Side-chain changes in a nanobody against SixA

A tyrosine near the C-terminus of the target, the bacterial phosphohistidine phosphatase SixA, lies among several aromatic side chains of the starting nanobody. The site around it combines hydrophobic patches and many lysines, mostly on helices, with a short stretch of strand. All structures and outcomes here are computational predictions, untested by experiment.

Target sequence: MKKLYLVRHAKSSWDNPDFSDFDRPLNKRGKHDAPFMGKLLKKENVKPDLIYSSPAVRAITTAQIFADELDYPKKKIVESISIYESGIKELEEIVQKISEEHKSVLIFGHNPALTSFANHLGNKFIDNVPTCAVVGIEFDVKNWKQVEHGTGKTFMFDFPKKYFQK

Starting nanobody: QWQLVESGGGLVQAGGSLRLSCTASGFTFDIYIMGWYRQTAGNEREWVAFIFSNGSTFYADSVKGRFTISRDNAKNTVYLQMNSLKPEDTAVYYCAAFINSGLIFTKYWGQGTPVTVSS

Backbone model:
């Protein structure tokens, strides 16, 4: 059983126009939400053996916060530029090339690609993956290269707004 | 049938302390988060503090250092120790329990316990 966790980066700041899109940092809400969702994954006994992230500041910062909560070495996070401004094809290629020694994998990325990819792989429709949401998809396949359209069973969809709004 | 029963609210002067408690009963699933929200008249409920079943805690910025959440799993009871109370802490305090059974997310509310902090 292979498990993939798709994570949209935490909320970023639009306050400083001098930052490029790549360099936009997390805002106060994002810095609050990321540790909470990391603690939630730890409570669920999520033990990643591989973490991929977009190198965009908001994504890698979110990944580092989750890594700390999950006792994963931050220096082992694999940054991949192909996740930045990716589509379904690029994300599927990344997943299909995962080494077979890995069974529990996190990918930190961006919308709209993450929403589309979750729907592409899983068996539950998700209208939108909000910031700092986690979509867990499991695959009963022998190899990561067998991961393709509709091969996954969505078992987790959780996000900060469920807990902090109203 | 399930219940969340709060107690410990009341009237206290600024600078004082109160301890709230909330006991959960009748749940057939594990409660993975318990916590507290509060609501002032005319406003939406706002989050105050959560505690996970593994003991990890999380606090709203407005209460950090003043409030402490704790949990007795054997009694299914959560506590909120509120110290250095301020008039702006005046609210109805609601216990909440979170149950996640697969993709089903359910939030349960208590009846609320009023807290008044006089200046």
């Amino acid at each position: 059983m292979k498990k993939l966790y798709l994570v949209r980066h935490a909320k970023s700041s639009w306050d400083n126009p001098d930052f490029s899109d790549f360099d936009r940092p997390l805002n106060k809400r994002g810095k609050h939400d990321a540790p909470f969702m990391g603690k939630l994954l730890k409570k669920e006994n999520v033990k990643p053996d591989l973490i991929y992230s977009s190198p965009a500041v908001r994504a890698i910062t979110t990944a580092q916060i989750f890594a700390d909560e999950l006792d994963y070495p931050k220096k082992k996070i694999v940054e991949s530029i192909s996740i930045y401004e990716s589509g379904i094809k690029e994300l599927e290629e990344i997943v299909q090339k995962i080494s077979e020694e890995h069974k529990s994998v996190l990918i930190f990325g961006h919308n709209p690609a993450l929403t589309s990819f979750a729907n592409h792989l899983g068996n539950k429709f998700i209208d939108n993956v909000p910031t700092c949401a986690v979509v867990g998809i499991e695959f009963d396949v022998k190899n990561w290269k067998q991961v393709e359209h509709g091969t996954g069973k969505t078992f987790m969809f959780d996000f900060p707004k469920k807990y902090f709004q109203k | 049938q399930w219940q969340l029963v709060e107690s410990g609210g009341g009237l206290v002067q600024a600078g004082g302390s109160l301890r709230l408690s909330c006991t959960a009963s009748g749940f057939t699933f594990d409660i993975y988060i318990m916590g507290w929200y509060r609501q002032t008249a005319g406003n939406e409920r706002e989050w105050v503090a959560f505690i996970f079943s593994n003991g990890s805690t999380f606090y709203a910025d407005s209460v950090k250092g003043r409030f402490t959440i704790s949990r007795d799993n054997a009694k299914n009871t959560v506590y909120l120790q509120m110290n250095s109370l301020k008039p702006e802490d005046t609210a109805v305090y609601y216990c909440a329990a979170f149950i996640n059974s697969g993709l089903i997310f359910t939030k349960y509310w208590g009846q609320g316990t009023p807290v008044t902090v006089s200046s």

Numbering runs sequentially along each chain and follows no antibody scheme. Each mutant is built on and compared with the current lead, the best design so far, which is initially the starting nanobody.

1. S53W replaces a CDR2 serine that only grazes target K43. Predicted binding deteriorates versus the current lead. The mutant cannot be placed reliably on the target, so its contacts are unknown, but tryptophan may be too bulky for this spot.

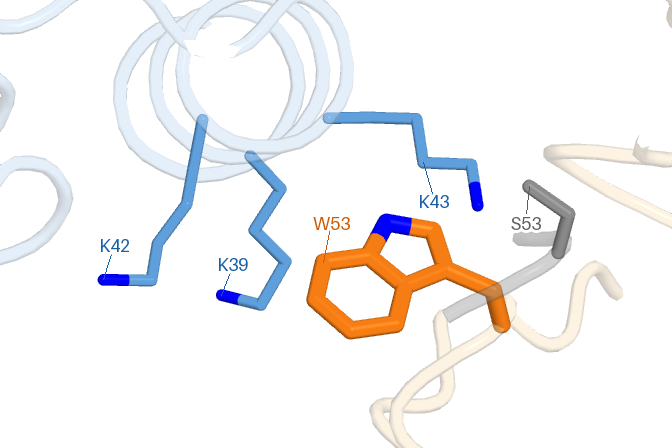
S53W, with the old side chain in gray, the new one in orange, and target K39, K42 and K43 in blue. Each close-up shows one of several predicted models, with close polar atoms joined by dashes; the description keeps to bonds found in a majority of the models.

2. L103N changes a CDR3 leucine that rests on target K124 and the strand residues T154, F155 and M156. The computed binding call is a loss. No dependable binding geometry emerges. Asparagine is close to leucine in size but polar, suggesting that this patch prefers a hydrophobic partner.

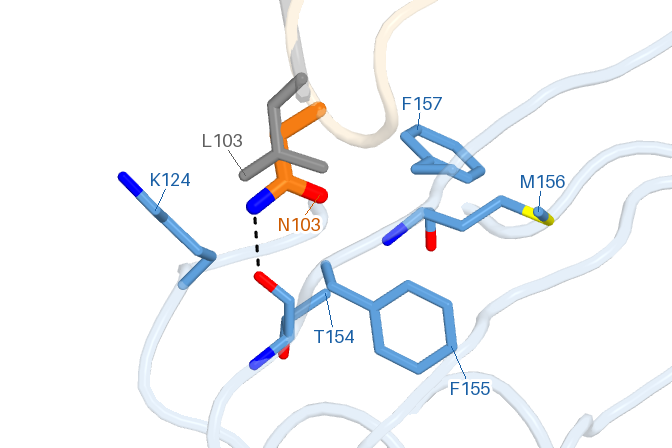
L103N beside target K124, T154, F155, M156 and F157.

3. Y32R alters a CDR1 tyrosine lying against target L40, K43 and Y163. Modelled binding is roughly preserved, and the lead stays. Arginine keeps the K43 contact and forms a salt bridge with target E44, which may offset the packing lost with the ring.

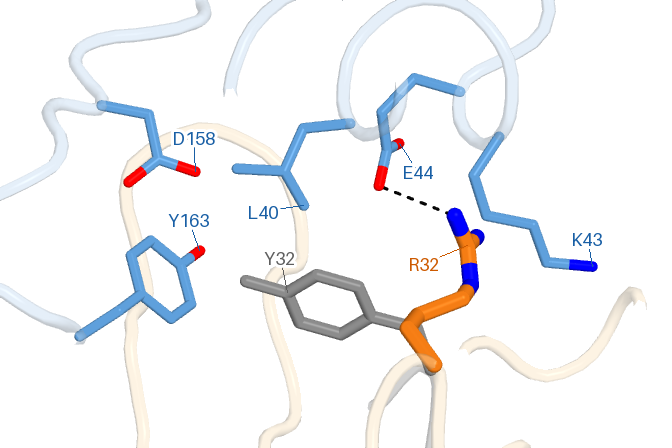
Y32R among target L40, K43, E44, D158 and Y163.

4. F58S acts on a CDR2 phenylalanine that contacts target H32, F36, K39 and F164. The model expects binding to fall sharply. It finds no convincing arrangement for the complex, probably because a small, polar serine cannot cover this largely aromatic surface.

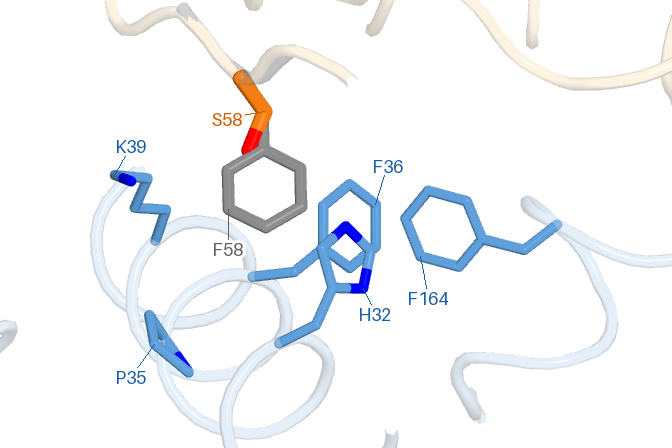
F58S with target H32, P35, F36, K39 and F164.

5. F105S puts serine in place of a CDR3 phenylalanine packed against target K162 and Y163. Following this change, the nanobody is predicted to bind far less tightly. Its placement becomes uncertain. The ring likely shields the target's tyrosine and the lysine's hydrocarbon stem from water, which serine cannot do.

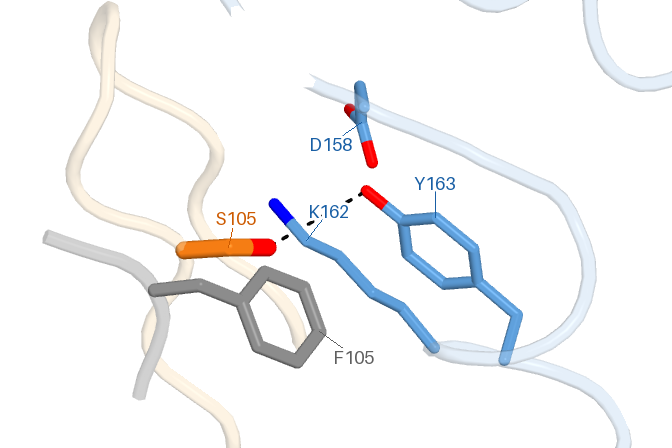
F105S near target D158, K162 and Y163.

6. Consider S56A, at a CDR2 serine that brushes target K39. Predicted affinity is neither clearly raised nor lowered, so the change is not kept. Alanine makes no persistent contact. Binder S53 gains a hydrogen bond to target K43 while binder E44 loses its packing and salt bridge with target K166, shifts that may cancel.

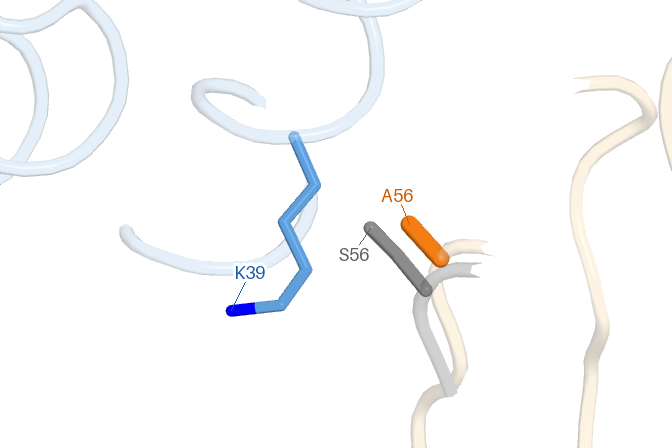
S56A next to target K39.

7. F98Y adds a hydroxyl to a CDR3 ring that sits against target Y163. Computed binding deteriorates greatly versus the current lead. There is no trustworthy complex to inspect, but the hydroxyl may crowd its neighbours or be buried without a hydrogen-bond partner.

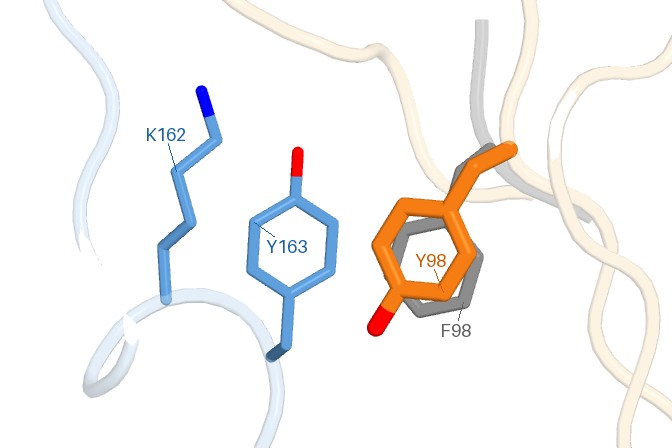
F98Y beside target K162 and Y163.

8. N54D gives a negative charge to a CDR2 position in marginal contact with target K43. The predicted binding call is a gain, and this mutant becomes the current lead. The aspartate has no stable partner here, but binder S56 now hydrogen-bonds to target K39 and binder F58 reaches target P35. Binder E44 loses its salt bridge to target K166. General attraction to the nearby lysines is a plausible reason for the gain.

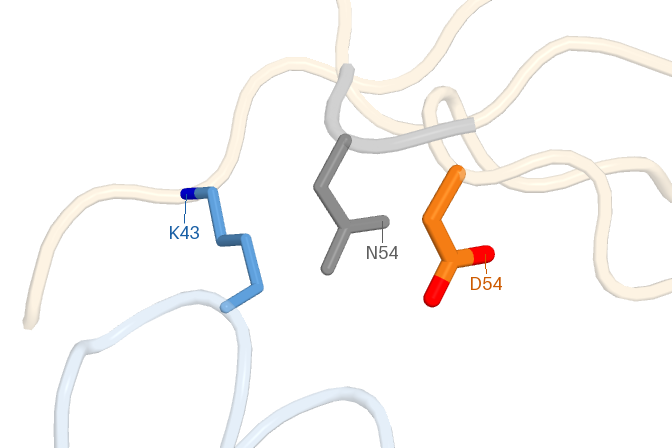
N54D near target K43.

9. F58L substitutes leucine for the CDR2 ring, which now lies on target P35, F36 and K39. Modelled binding is impaired. Leucine holds F36 and K39 but misses P35. Binder S56 also lets go of K39, and the backbone of binder N100 loses a hydrogen bond to target K43. In this lead, the smaller side chain seems to support the surrounding contacts less well.

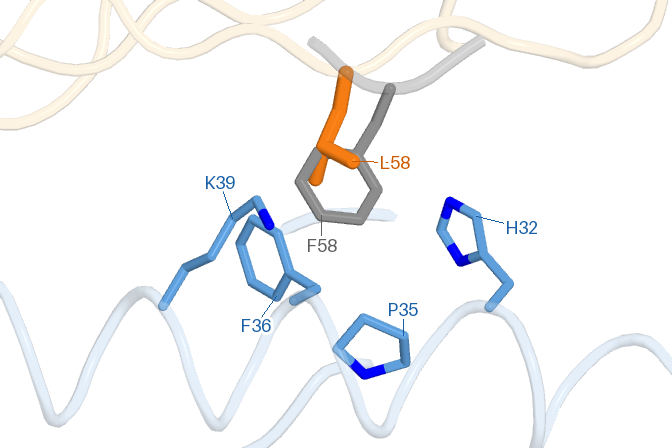
F58L with target H32, P35, F36 and K39.

10. F52Y adds a hydroxyl to the CDR2 phenylalanine nestled against target F36, K39 and L40. The model expects binding to fall steeply. No reliable docked structure results. As at binder position 98, a snug hydrophobic contact may have no room for an added polar group.

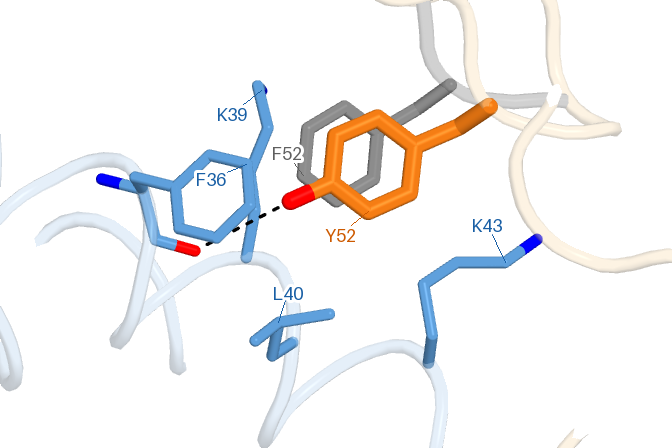
F52Y among target F36, K39, L40 and K43.

11. S53D changes a CDR2 serine that has no lasting target contact in the current lead. The nanobody is predicted to bind more tightly, making S53D/N54D the lead. Aspartate forms a salt bridge with target K43. That lysine also gains a backbone hydrogen bond from binder I31 and packing from I33, while leaving binder Y32 and N100, and binder F58 slips off target K39. A compact acid apparently offers the charge pairing that tryptophan cannot.

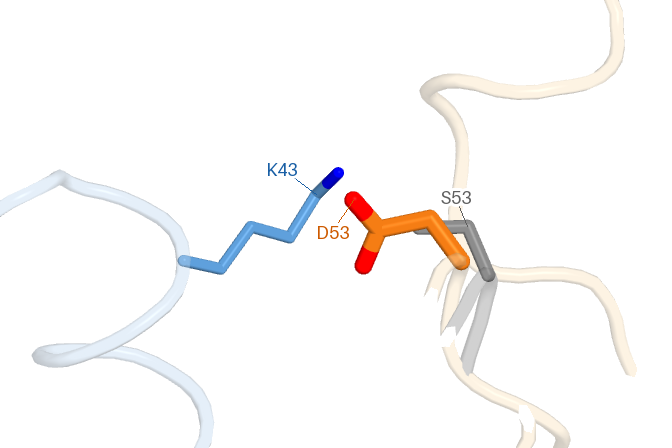
S53D beside target K43.

12. Consider K107Q, at a CDR3 lysine that hydrogen-bonds to the backbone of target K162. Predicted affinity is raised greatly, and S53D/N54D/K107Q takes the lead. Glutamine hydrogen-bonds to target K166 instead, binder Y37 and F98 close against that same lysine, and binder F58 regains target K39. Removing a positive charge probably lets K166 settle into the interface without repulsion.

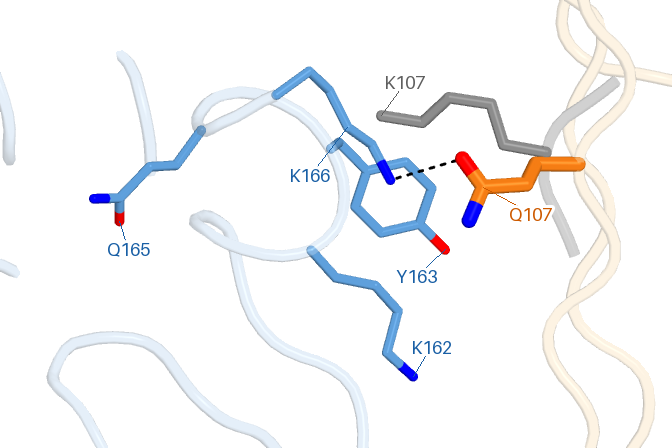
K107Q with target K162, Y163, Q165 and K166.

13. F58L returns in the new lead, where the phenylalanine again touches target P35, F36 and K39. Predicted binding holds about steady, and phenylalanine stays. Leucine contacts P35 and F36, and binder D61 packs against target K28. Target K39 loses its contacts with binder S56 and a salt bridge that binder D54 has by now acquired. The improved interface may absorb a change that was costly earlier, so tolerance can depend on the rest of the design.

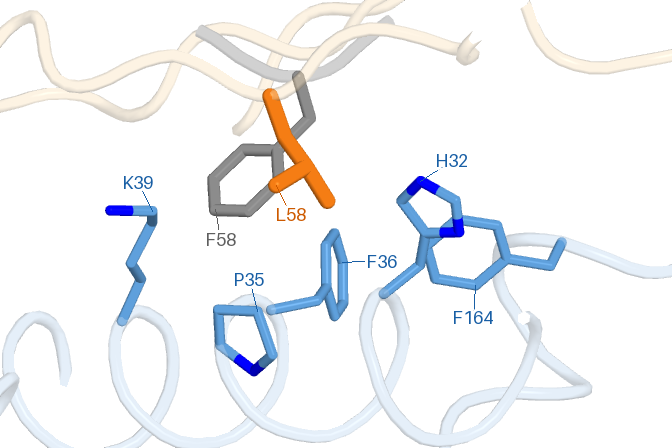
F58L with target H32, P35, F36, K39 and F164.

14. N100S shortens a CDR3 asparagine that skims target E44, D158, K162 and Y163. The computed binding call is essentially no change, and the lead stands. Serine hydrogen-bonds to D158, while the backbones of binder G102 and L103 bond to target E44 and F155, respectively. Binder F58 loses target K39. The new hydrogen bonds may do little more than replace bonds to water.

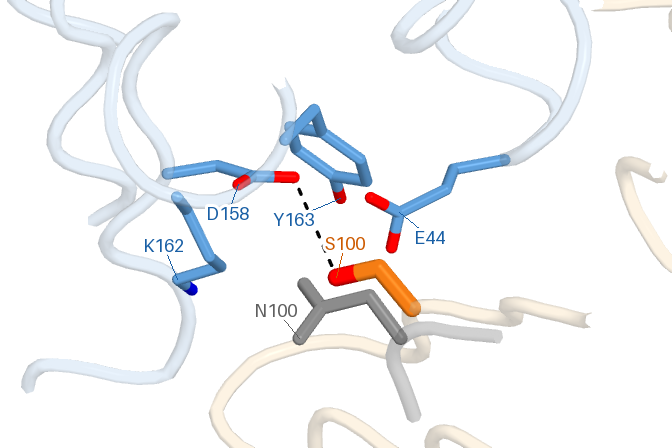
N100S among target E44, D158, K162 and Y163.

15. D53Q puts a neutral amide in place of the CDR2 aspartate that packs against target K43 and forms a salt bridge with it. Predicted binding is impaired. Glutamine keeps the packing but loses the bridge, and a new backbone hydrogen bond between binder R45 and target K166 does not make up the difference. This points to charge as the useful feature at position 53.

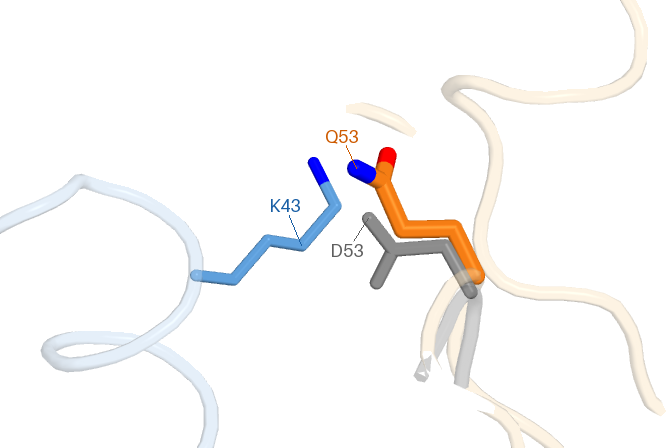
D53Q next to target K43.

16. Q107E introduces an acid where the CDR3 glutamine hydrogen-bonds to target K166. The model expects binding to hold, so glutamine remains. Glutamate makes a salt bridge with K166. Since amide and acid fare alike, the earlier gain at this position probably reflects removing lysine and offering K166 a polar partner, charged or not.

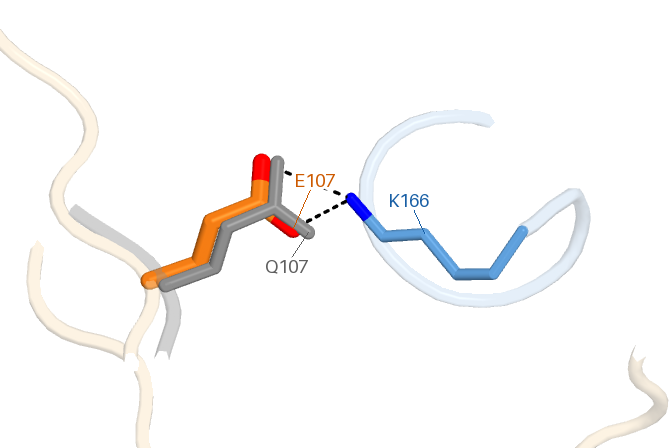
Q107E beside target K166.

17. Y32N replaces the CDR1 tyrosine, now only in glancing contact with target K43. The nanobody is predicted to bind far less tightly. Asparagine packs against K43, but binder I31 and I33 lose their hold on that lysine, and binder F98 parts from target K166. Binder I33 gains target L40, and binder L103 gains a backbone hydrogen bond with target F155. These contacts do not fully explain so large a drop. Since arginine is tolerated in the starting design, a large side chain here may help support the loop.

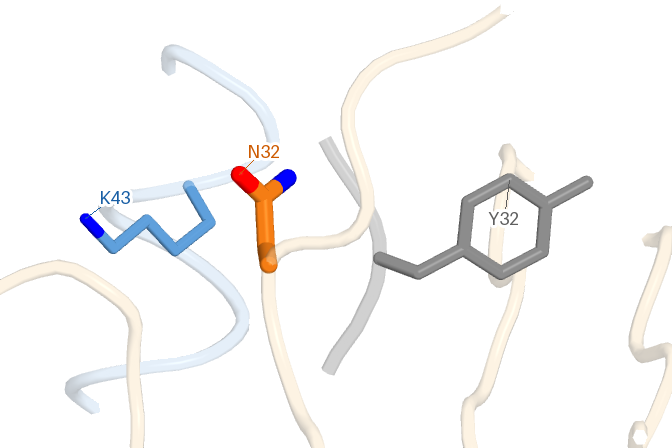
Y32N near target K43.

The best design overall is S53D/N54D/K107Q, which has a confidently modelled interface and is predicted to bind far better than the start.

Final sequence: QWQLVESGGGLVQAGGSLRLSCTASGFTFDIYIMGWYRQTAGNEREWVAFIFDDGSTFYADSVKGRFTISRDNAKNTVYLQMNSLKPEDTAVYYCAAFINSGLIFTQYWGQGTPVTVSS

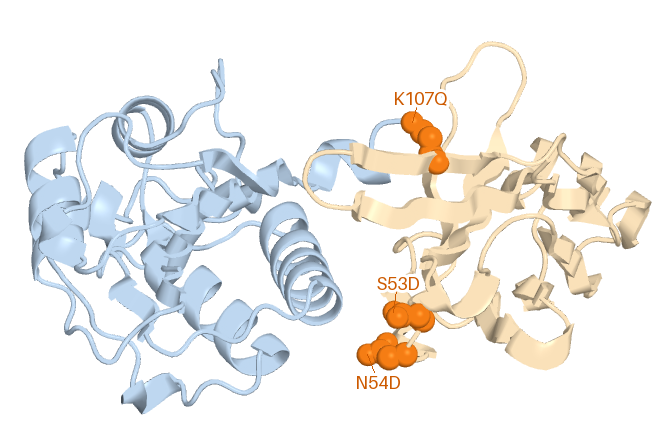
The whole final complex, with the target in pale blue, the binder in pale orange and the side chains that differ from the start as orange spheres.

Against this target, the predictions favor a hydrophobic core bordered by partners for lysines. In the core, binder F50, F52 and F58 surround target F36, binder W47 and F50 meet target F164, and binder F50, F98 and F105 enclose target Y163, whose backbone hydrogen-bonds to binder Y37. Phenylalanine is the preferred side chain among those tried at binder positions 52, 58, 98 and 105, though leucine can serve at 58 in the improved design. Hydrophobic L103 suits the target's strand. The roles of binder Y37, W47 and F50 rest on modelled contacts alone.

At the border, the predictions favor aspartates at binder positions 53 and 54, facing target K43 and K39, and glutamine or glutamate at 107, facing target K166. Binder position 32 appears to need a large side chain even when it makes little direct contact. The predictions argue against small polar residues at 32, 58, 103 and 105, ring hydroxyls at 52 and 98, tryptophan or loss of the charge at 53, and lysine at 107. An added hydrogen bond or salt bridge does not by itself ensure better predicted binding.